Client: The target is a bacterial DUF559 domain-containing protein.

Target sequence: MRQIIPYNPKLKELARQLRNQSTKSEIKLWQFLKGKQLKGYRFNRQKPLLNYIADFYCYELKLVIELNGYSHDFKDGQNRDFKKQQDLERAGLRVVRFTDNDVMDNIEGVVADLERIVNEIEESL

Starting nanobody: QVQLQESGGGLVQAGGSLRLSCAASGSLPRLYAMGWYRQAPGKQREFVAISSELLNYLAGSVKGRFTISRDNAKNTVYLQMNSLEPEDTAVYYCNVGQGRSRYWGQGTQVTVSA

Computed backbone of the complex, before any changes:
């Protein structure tokens, strides 16, 4: 039975705005995730989950992908990242992170890591 | 360490075809992705294609003309280039990504004459 993760409905408009303001790394990674290209799994961009907006989310895998942008270099950003991950993991989601540089400068490594993660999730199902 | 060897480049007339190969050797993880890039004189290196176990993807500029495949038993990736145009002239490089590390081949020249 499908389990739906609740989200704060006030986040719907912010998610729409973020989809219109994608970073270069988000645009690049999306080219590899869109259209079910990764083993037939559907990813959504800027998905509201609990009180957060996930950069990329796959329901079938219960997988959240986060790109650590410029704000993650600040102390407040690191605290928000820790709490966000803890809350999402408590809700049964797996959270993985890549930096903007990983995506922009080593997409092959990112793709390889994502494939390993997908295999791990499938083996635990 | 990983070593990469490209082959298959050369001179071809517009409309022709070439097949590039890149063989990887050394300490490869079970899962890895290999990419093709190209660099024309005076230009920045640009992405052409990537192949992994679960994903084959080509840049929009070559989609429909190029295809990418791999032979996992040989740790080799292939770039089949059809309907070549003079704008495809470049040195073609393969790479492999492994965690945070990237390894590059020496490149193979592709020249497409009018």
């Amino acid at each position: 039975m499908r389990q739906i993760i609740p989200y704060n409905p006030k986040l719907k408009e912010l998610a729409r705005q973020l989809r219109n303001q994608s970073t270069k790394s988000e645009i690049k990674l999306w080219q590899f995730l869109k259209g079910k290209q990764l083993k037939g799994y559907r990813f959504n961009r800027q998905k509201p989950l609990l009180n957060y907006i996930a950069d990329f989310y796959c329901y079938e895998l219960k997988l959240v992908i986060e790109l650590n942008g410029y704000s993650h270099d600040f102390k407040d950003g690191q605290n928000r990242d820790f709490k966000k991950q803890q809350d999402l993991e408590r809700a049964g989601l797996r959270v993985v992170r890549f930096t903007d540089n990983d995506v922009m400068d080593n997409i092959e490594g990112v793709v390889a890591d994502l494939e390993r993660i997908v295999n791990e999730i499938e083996e635990s199902l | 360490q990983v070593q990469l060897q490209e082959s298959g480049g050369g001179l071809v007339q517009a409309g022709g075809s070439l097949r590039l190969s890149c063989a990887a050797s050394g300490s490869l993880p079970r899962l890895y992705a290999m990419g093709w890039y190209r660099q024309a004189p005076g230009k920045q290196r640009e992405f052409v294609a990537i192949s992994s176990e679960l994903l084959n993807y080509l840049a929009g500029s070559v989609k429909g003309r190029f295809t990418i495949s791999r032979d996992n038993a040989k740790n080799t990736v292939y770039l089949q280039m059809n309907s070549l145009e003079p704008e495809d002239t470049a040195v073609y490089y393969c790479n492999v990504g492994q965690g945070r590390s990237r390894y590059w081949g020496q490149g193979t020249q592709v020249t497409v004459s009018a």

Consultant: All structures and binding effects discussed here are computed, not measured.

Client: Numbering sequentially along each chain, the first change to the binder is L55S. What happens?

Consultant: L55, in CDR2, lies against the target's F32, Q37 and V111. The design ranks worse than the start. Serine hydrogen-bonds to the Q37 backbone, but that probably cannot replace leucine's nonpolar contact with F32.

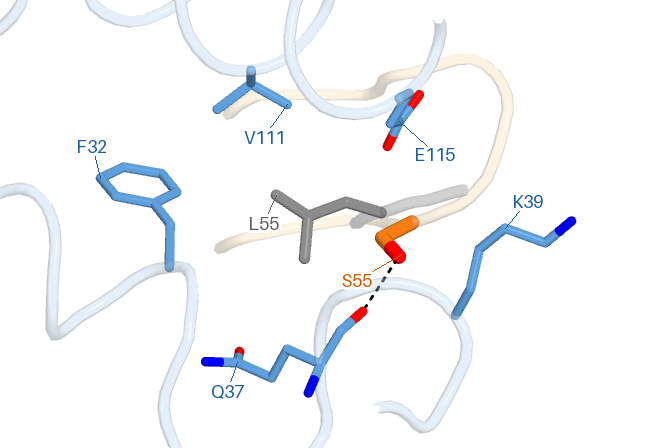
L55S, with the old side chain gray, the new one orange, and target F32, Q37 and V111 blue. Dashes in these pictures mark polar contacts in a single prediction; a bond that most other predictions lack is treated as absent in the text.

Client: What about I50W?

Consultant: I50, also in CDR2, nestles among target F32, I107, E108 and V111. Predicted binding is greatly reduced, and no reliable complex emerges. Tryptophan is probably too large for this enclosed space.

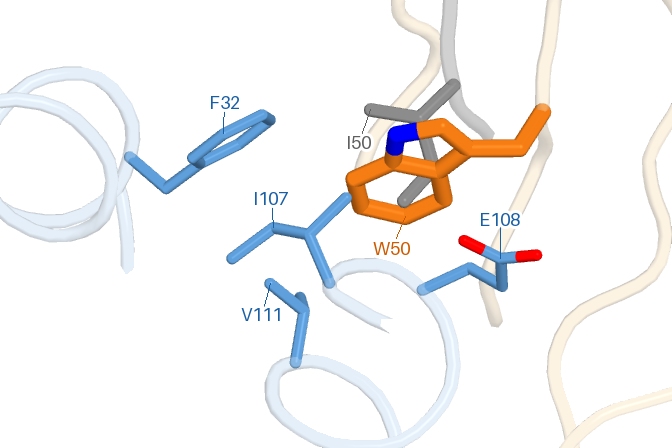
I50W among target F32, I107, E108 and V111.

Client: And A33P/R100K?

Consultant: A33 in CDR1 touches target E108 and V111, while R100 in CDR3 forms a salt bridge with target D102. The pair is computed to be strongly unfavorable, leaving the binder's placement uncertain. Lysine keeps the charge, so backbone distortion by proline is the likelier cause, though neither change is isolated.

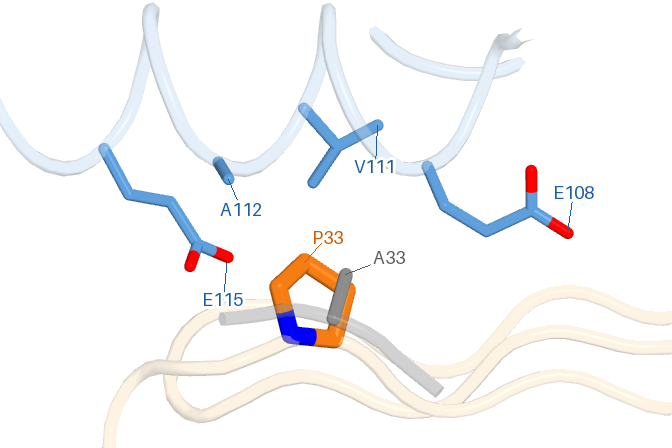
A33P beside target E108 and V111.

Client: How does Y57G fare?

Consultant: Y57 in CDR2 rests against target Q31 and F32. This design ranks far worse, with no dependable binding geometry. Glycine removes the ring and adds flexibility, which may both uncover F32 and loosen the binder's backbone.

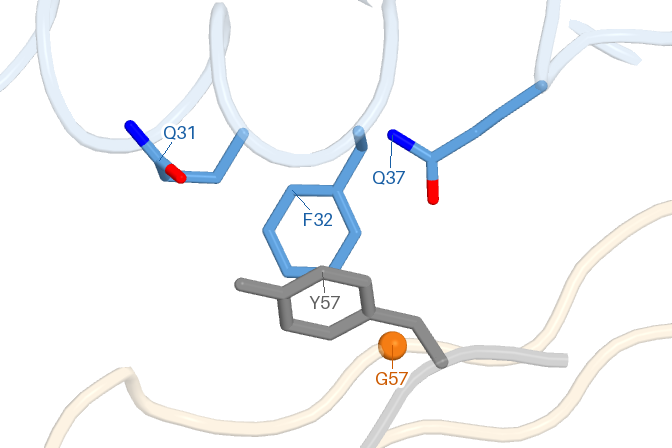
Y57G near target Q31, F32 and Q37.

Client: What does G97N do?

Consultant: G97 in CDR3 only grazes target N106, E108 and G109. The design is far inferior by the score, and its contacts cannot be assigned. The position may lack room for a side chain, or need a backbone shape that glycine adopts easily.

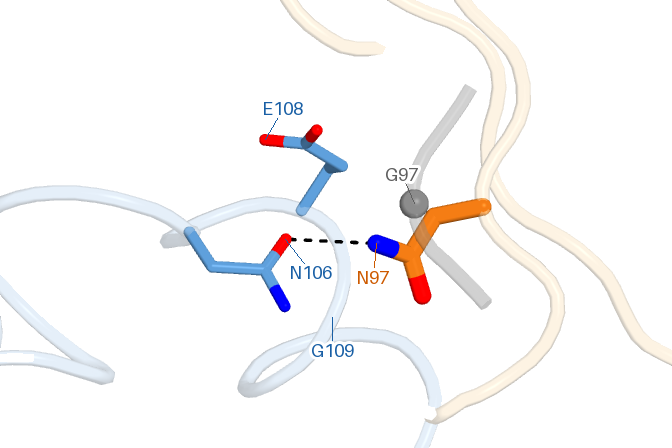
G97N facing target N106, E108 and G109.

Client: How about Y57W/R102L?

Consultant: Y57 touches target Q31 and F32. R102 in CDR3 lies along target D105 and N106, hydrogen-bonds to the D105 backbone and forms a salt bridge with E108. Predicted binding is improved, and this becomes the working design. W57 sits against F32, and L102 against N106 and E108. A broader ring may cover F32 better, and leucine may cost less to bury than arginine, but the credit cannot be divided.

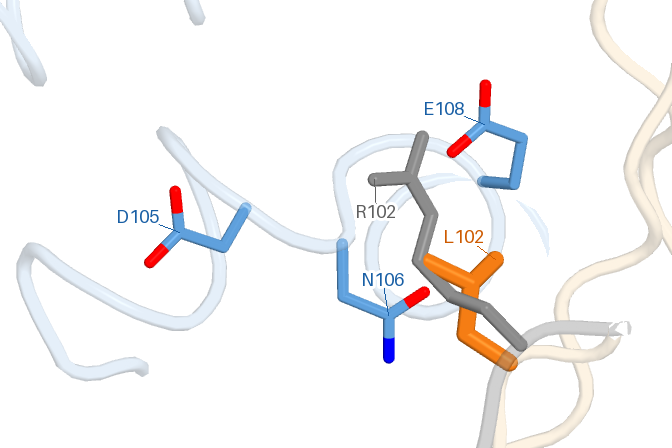
R102L beside target D105, N106 and E108.

Client: On that background, what comes of L31I/R100L?

Consultant: L31 in CDR1 leans on target R116, and R100 pairs with target D102. The result ranks worse than the working design. I31 touches target A112 as well as R116, but L100 merely brushes D102 and N106, and the binder's L102 slips off target E108. Losing the salt bridge is a plausible cost, although isoleucine could contribute.

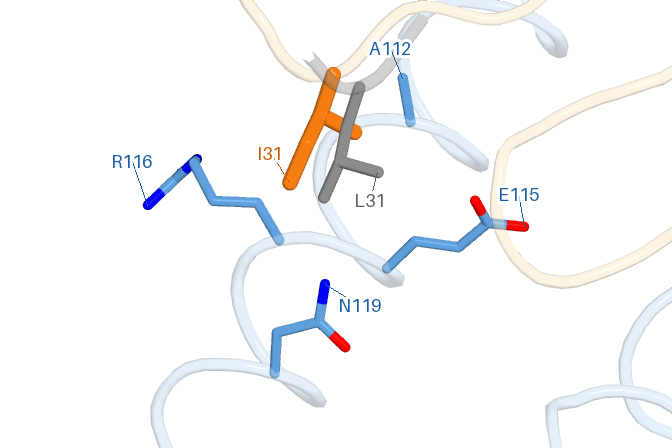
L31I near target A112 and R116.

Client: And L55F/G99T?

Consultant: L55 now touches target F32 and V111, and the backbone of G99 in CDR3 hydrogen-bonds to target N106. Predicted binding is sharply reduced. F55 keeps its neighbors and adds target L38, while T99 instead touches and hydrogen-bonds to target D113. The binder's L54 loses L38, and R100 loses its bridge to target D102. CDR3 may be displaced, or phenylalanine may crowd CDR2.

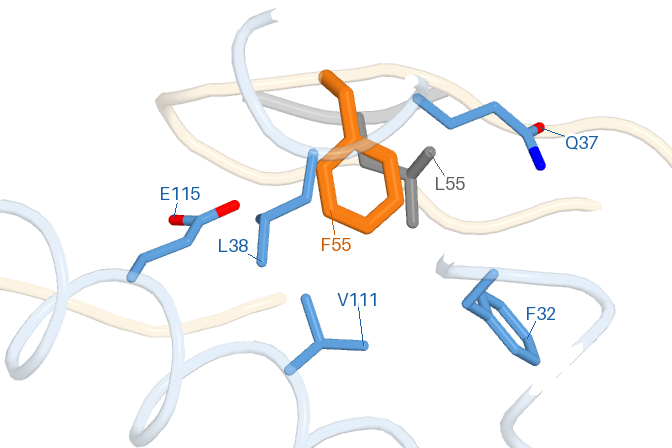
L55F among target F32, L38 and V111.

Client: What is the effect of A33V/L102N?

Consultant: A33 meets target E108 and V111, and L102 meets target N106 and E108. The combination is computed to be highly unfavorable and yields no trustworthy complex. Valine may overfill a space suited to alanine, though asparagine may share the blame.

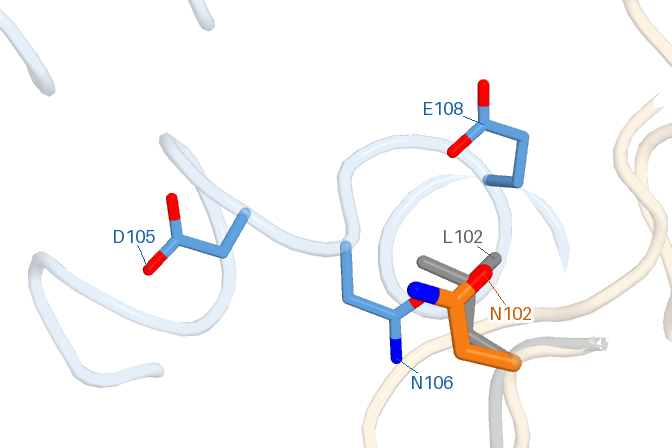
L102N overlaid on the earlier design's pose, near target D105, N106 and E108.

Client: What about G97F/G99V?

Consultant: G97 lightly touches target N106, E108, G109 and A112, and G99 makes its backbone hydrogen bond to N106. The design ranks far worse, and the binder cannot be placed with confidence. Bulky replacements for both glycines probably keep CDR3 from lying close to the target.

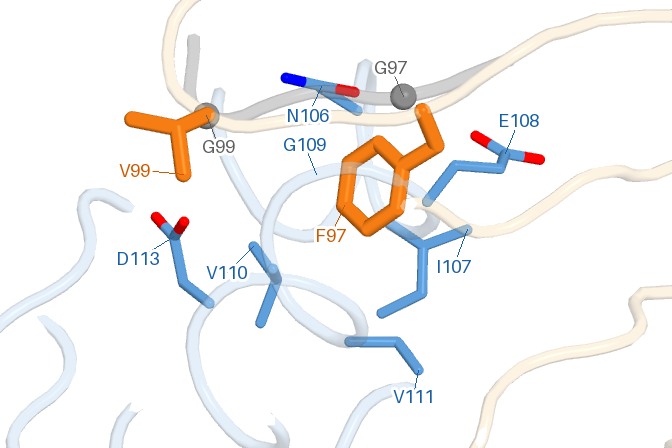
G97F/G99V overlaid on the earlier design's pose, near target N106, E108, G109 and D113.

Client: How does E53Y/R100E compare?

Consultant: E53 in CDR2 hydrogen-bonds through its backbone to target E115, and R100 pairs with target D102. This design is much inferior by the score, with no credible arrangement of the chains. Glutamate at 100 would plausibly repel D102, but tyrosine's part is unknown.

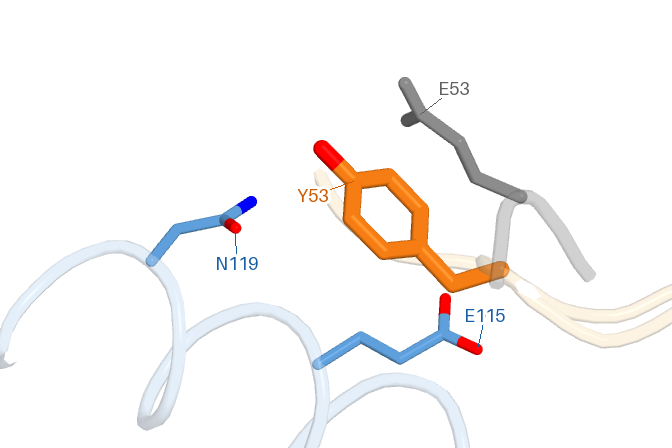
E53Y overlaid on the earlier design's pose, beside target E115 and N119.

Client: And L31Y/L102N?

Consultant: L31 contacts target R116, and L102 contacts target N106 and E108. Predicted binding is reduced. Y31 spreads over target E115, R116 and N119, hydrogen-bonding to N119, while N102 hydrogen-bonds to N106 and the target's D105 backbone. The binder's L54 reaches target V118, but its backbone bond to E115 disappears, as does the bond from binder N95 to E108. The binder's E53 also approaches the like-charged E115. The new hydrogen bonds apparently do not repay the disturbance around these target glutamates.

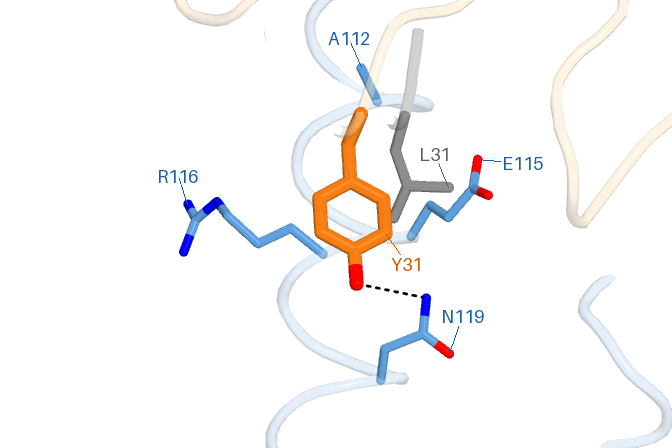
L31Y facing target E115, R116 and N119.

Client: What does L54F do?

Consultant: L54 in CDR2 lies against target L38, K39 and E115, with a backbone hydrogen bond to E115. The change is computed to be favorable and joins the working design. F54 retains K39, E115 and the hydrogen bond but leaves L38, and the binder's L55 loses target V111. These contacts do not explain the gain.

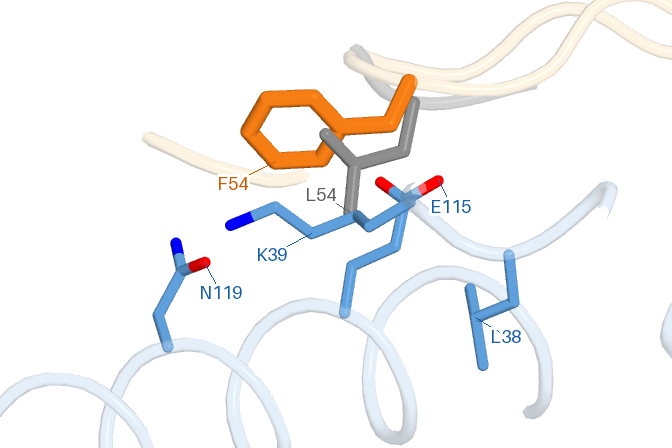
L54F beside target L38, K39 and E115.

Client: How about L31F/Y32W?

Consultant: In CDR1, L31 now touches target E115 and R116, while Y32 just skims target A112. The design ranks better, so both changes are carried forward. F31 extends its reach to target N119, W32 still only skims A112, and the binder's I50 loses target I107. Phenylalanine may cover more of the helix, or tryptophan may support the loop; their effects are not separated.

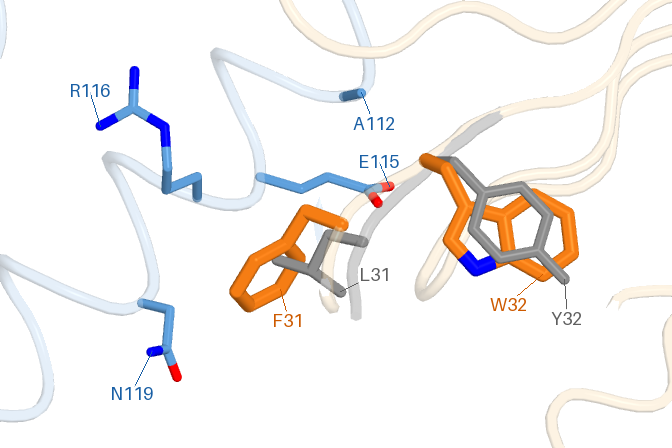
L31F/Y32W along target A112, E115, R116 and N119.

Client: What happens with S52D?

Consultant: S52 in CDR2 hydrogen-bonds to target E115. Predicted binding is severely reduced, and no reliable structure of the complex results. Aspartate replaces a hydrogen-bond donor with a negative charge, which probably repels E115.

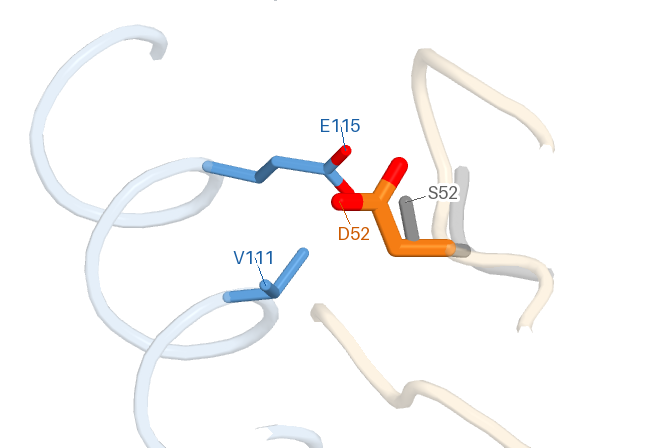
S52D overlaid on the earlier design's pose, near target V111 and E115.

Client: And F54V?

Consultant: F54 touches target K39 and E115, its backbone bonding to E115. Predicted binding is essentially unchanged, so the working design keeps F54. V54 holds those contacts and regains target L38, while the binder's I50 and L55 recover target I107 and V111, respectively. The binder's E53 moves close to E115, and that repulsion may offset the added packing.

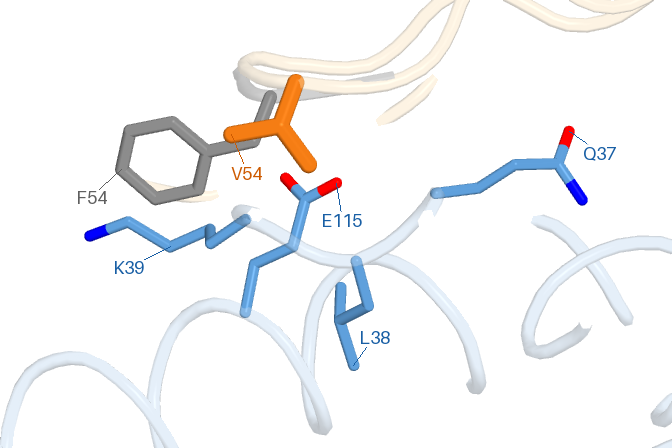
F54V beside target L38, K39 and E115.

Client: Which design is best overall?

Consultant: The one carrying L31F/Y32W/L54F/Y57W/R102L. It ranks far better than the start, and its interface is predicted with confidence.

Its sequence: QVQLQESGGGLVQAGGSLRLSCAASGSLPRFWAMGWYRQAPGKQREFVAISSEFLNWLAGSVKGRFTISRDNAKNTVYLQMNSLEPEDTAVYYCNVGQGRSLYWGQGTQVTVSA

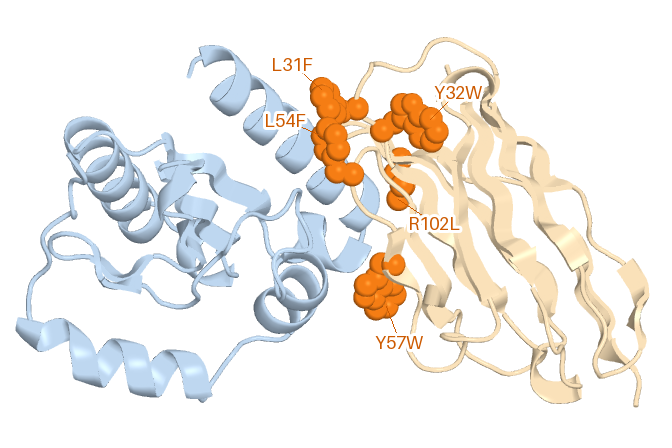
The final complex, with the target pale blue, the binder pale orange, and side chains that differ from the start as orange spheres.

Client: So what does this target want from a binder?

Consultant: The predictions favor nonpolar cover over target F32 and nearby I107 and V111, supplied by the binder's F47, I50, L55 and W57. Isoleucine suits 50, leucine suits 55, and an aromatic ring suits 57.

They also favor hydrogen-bond donors for the target's glutamates: binder Y37 and N95 for E108, and binder S52 and the backbone at 53 and 54 for E115. Phenylalanine and valine serve about equally at 54. The binder's F31 with W32, and W57 with L102, are favored as pairs.

The predictions argue against bulk at binder position 50, stripping down 55 or 57, and an acid at 52. They favor keeping G97 and, on the less direct evidence of paired changes, A33, G99 and R100, although R100's salt bridge is not among the final contacts. Avoid trading established interactions for new hydrogen bonds, since the designs that do so rank worse.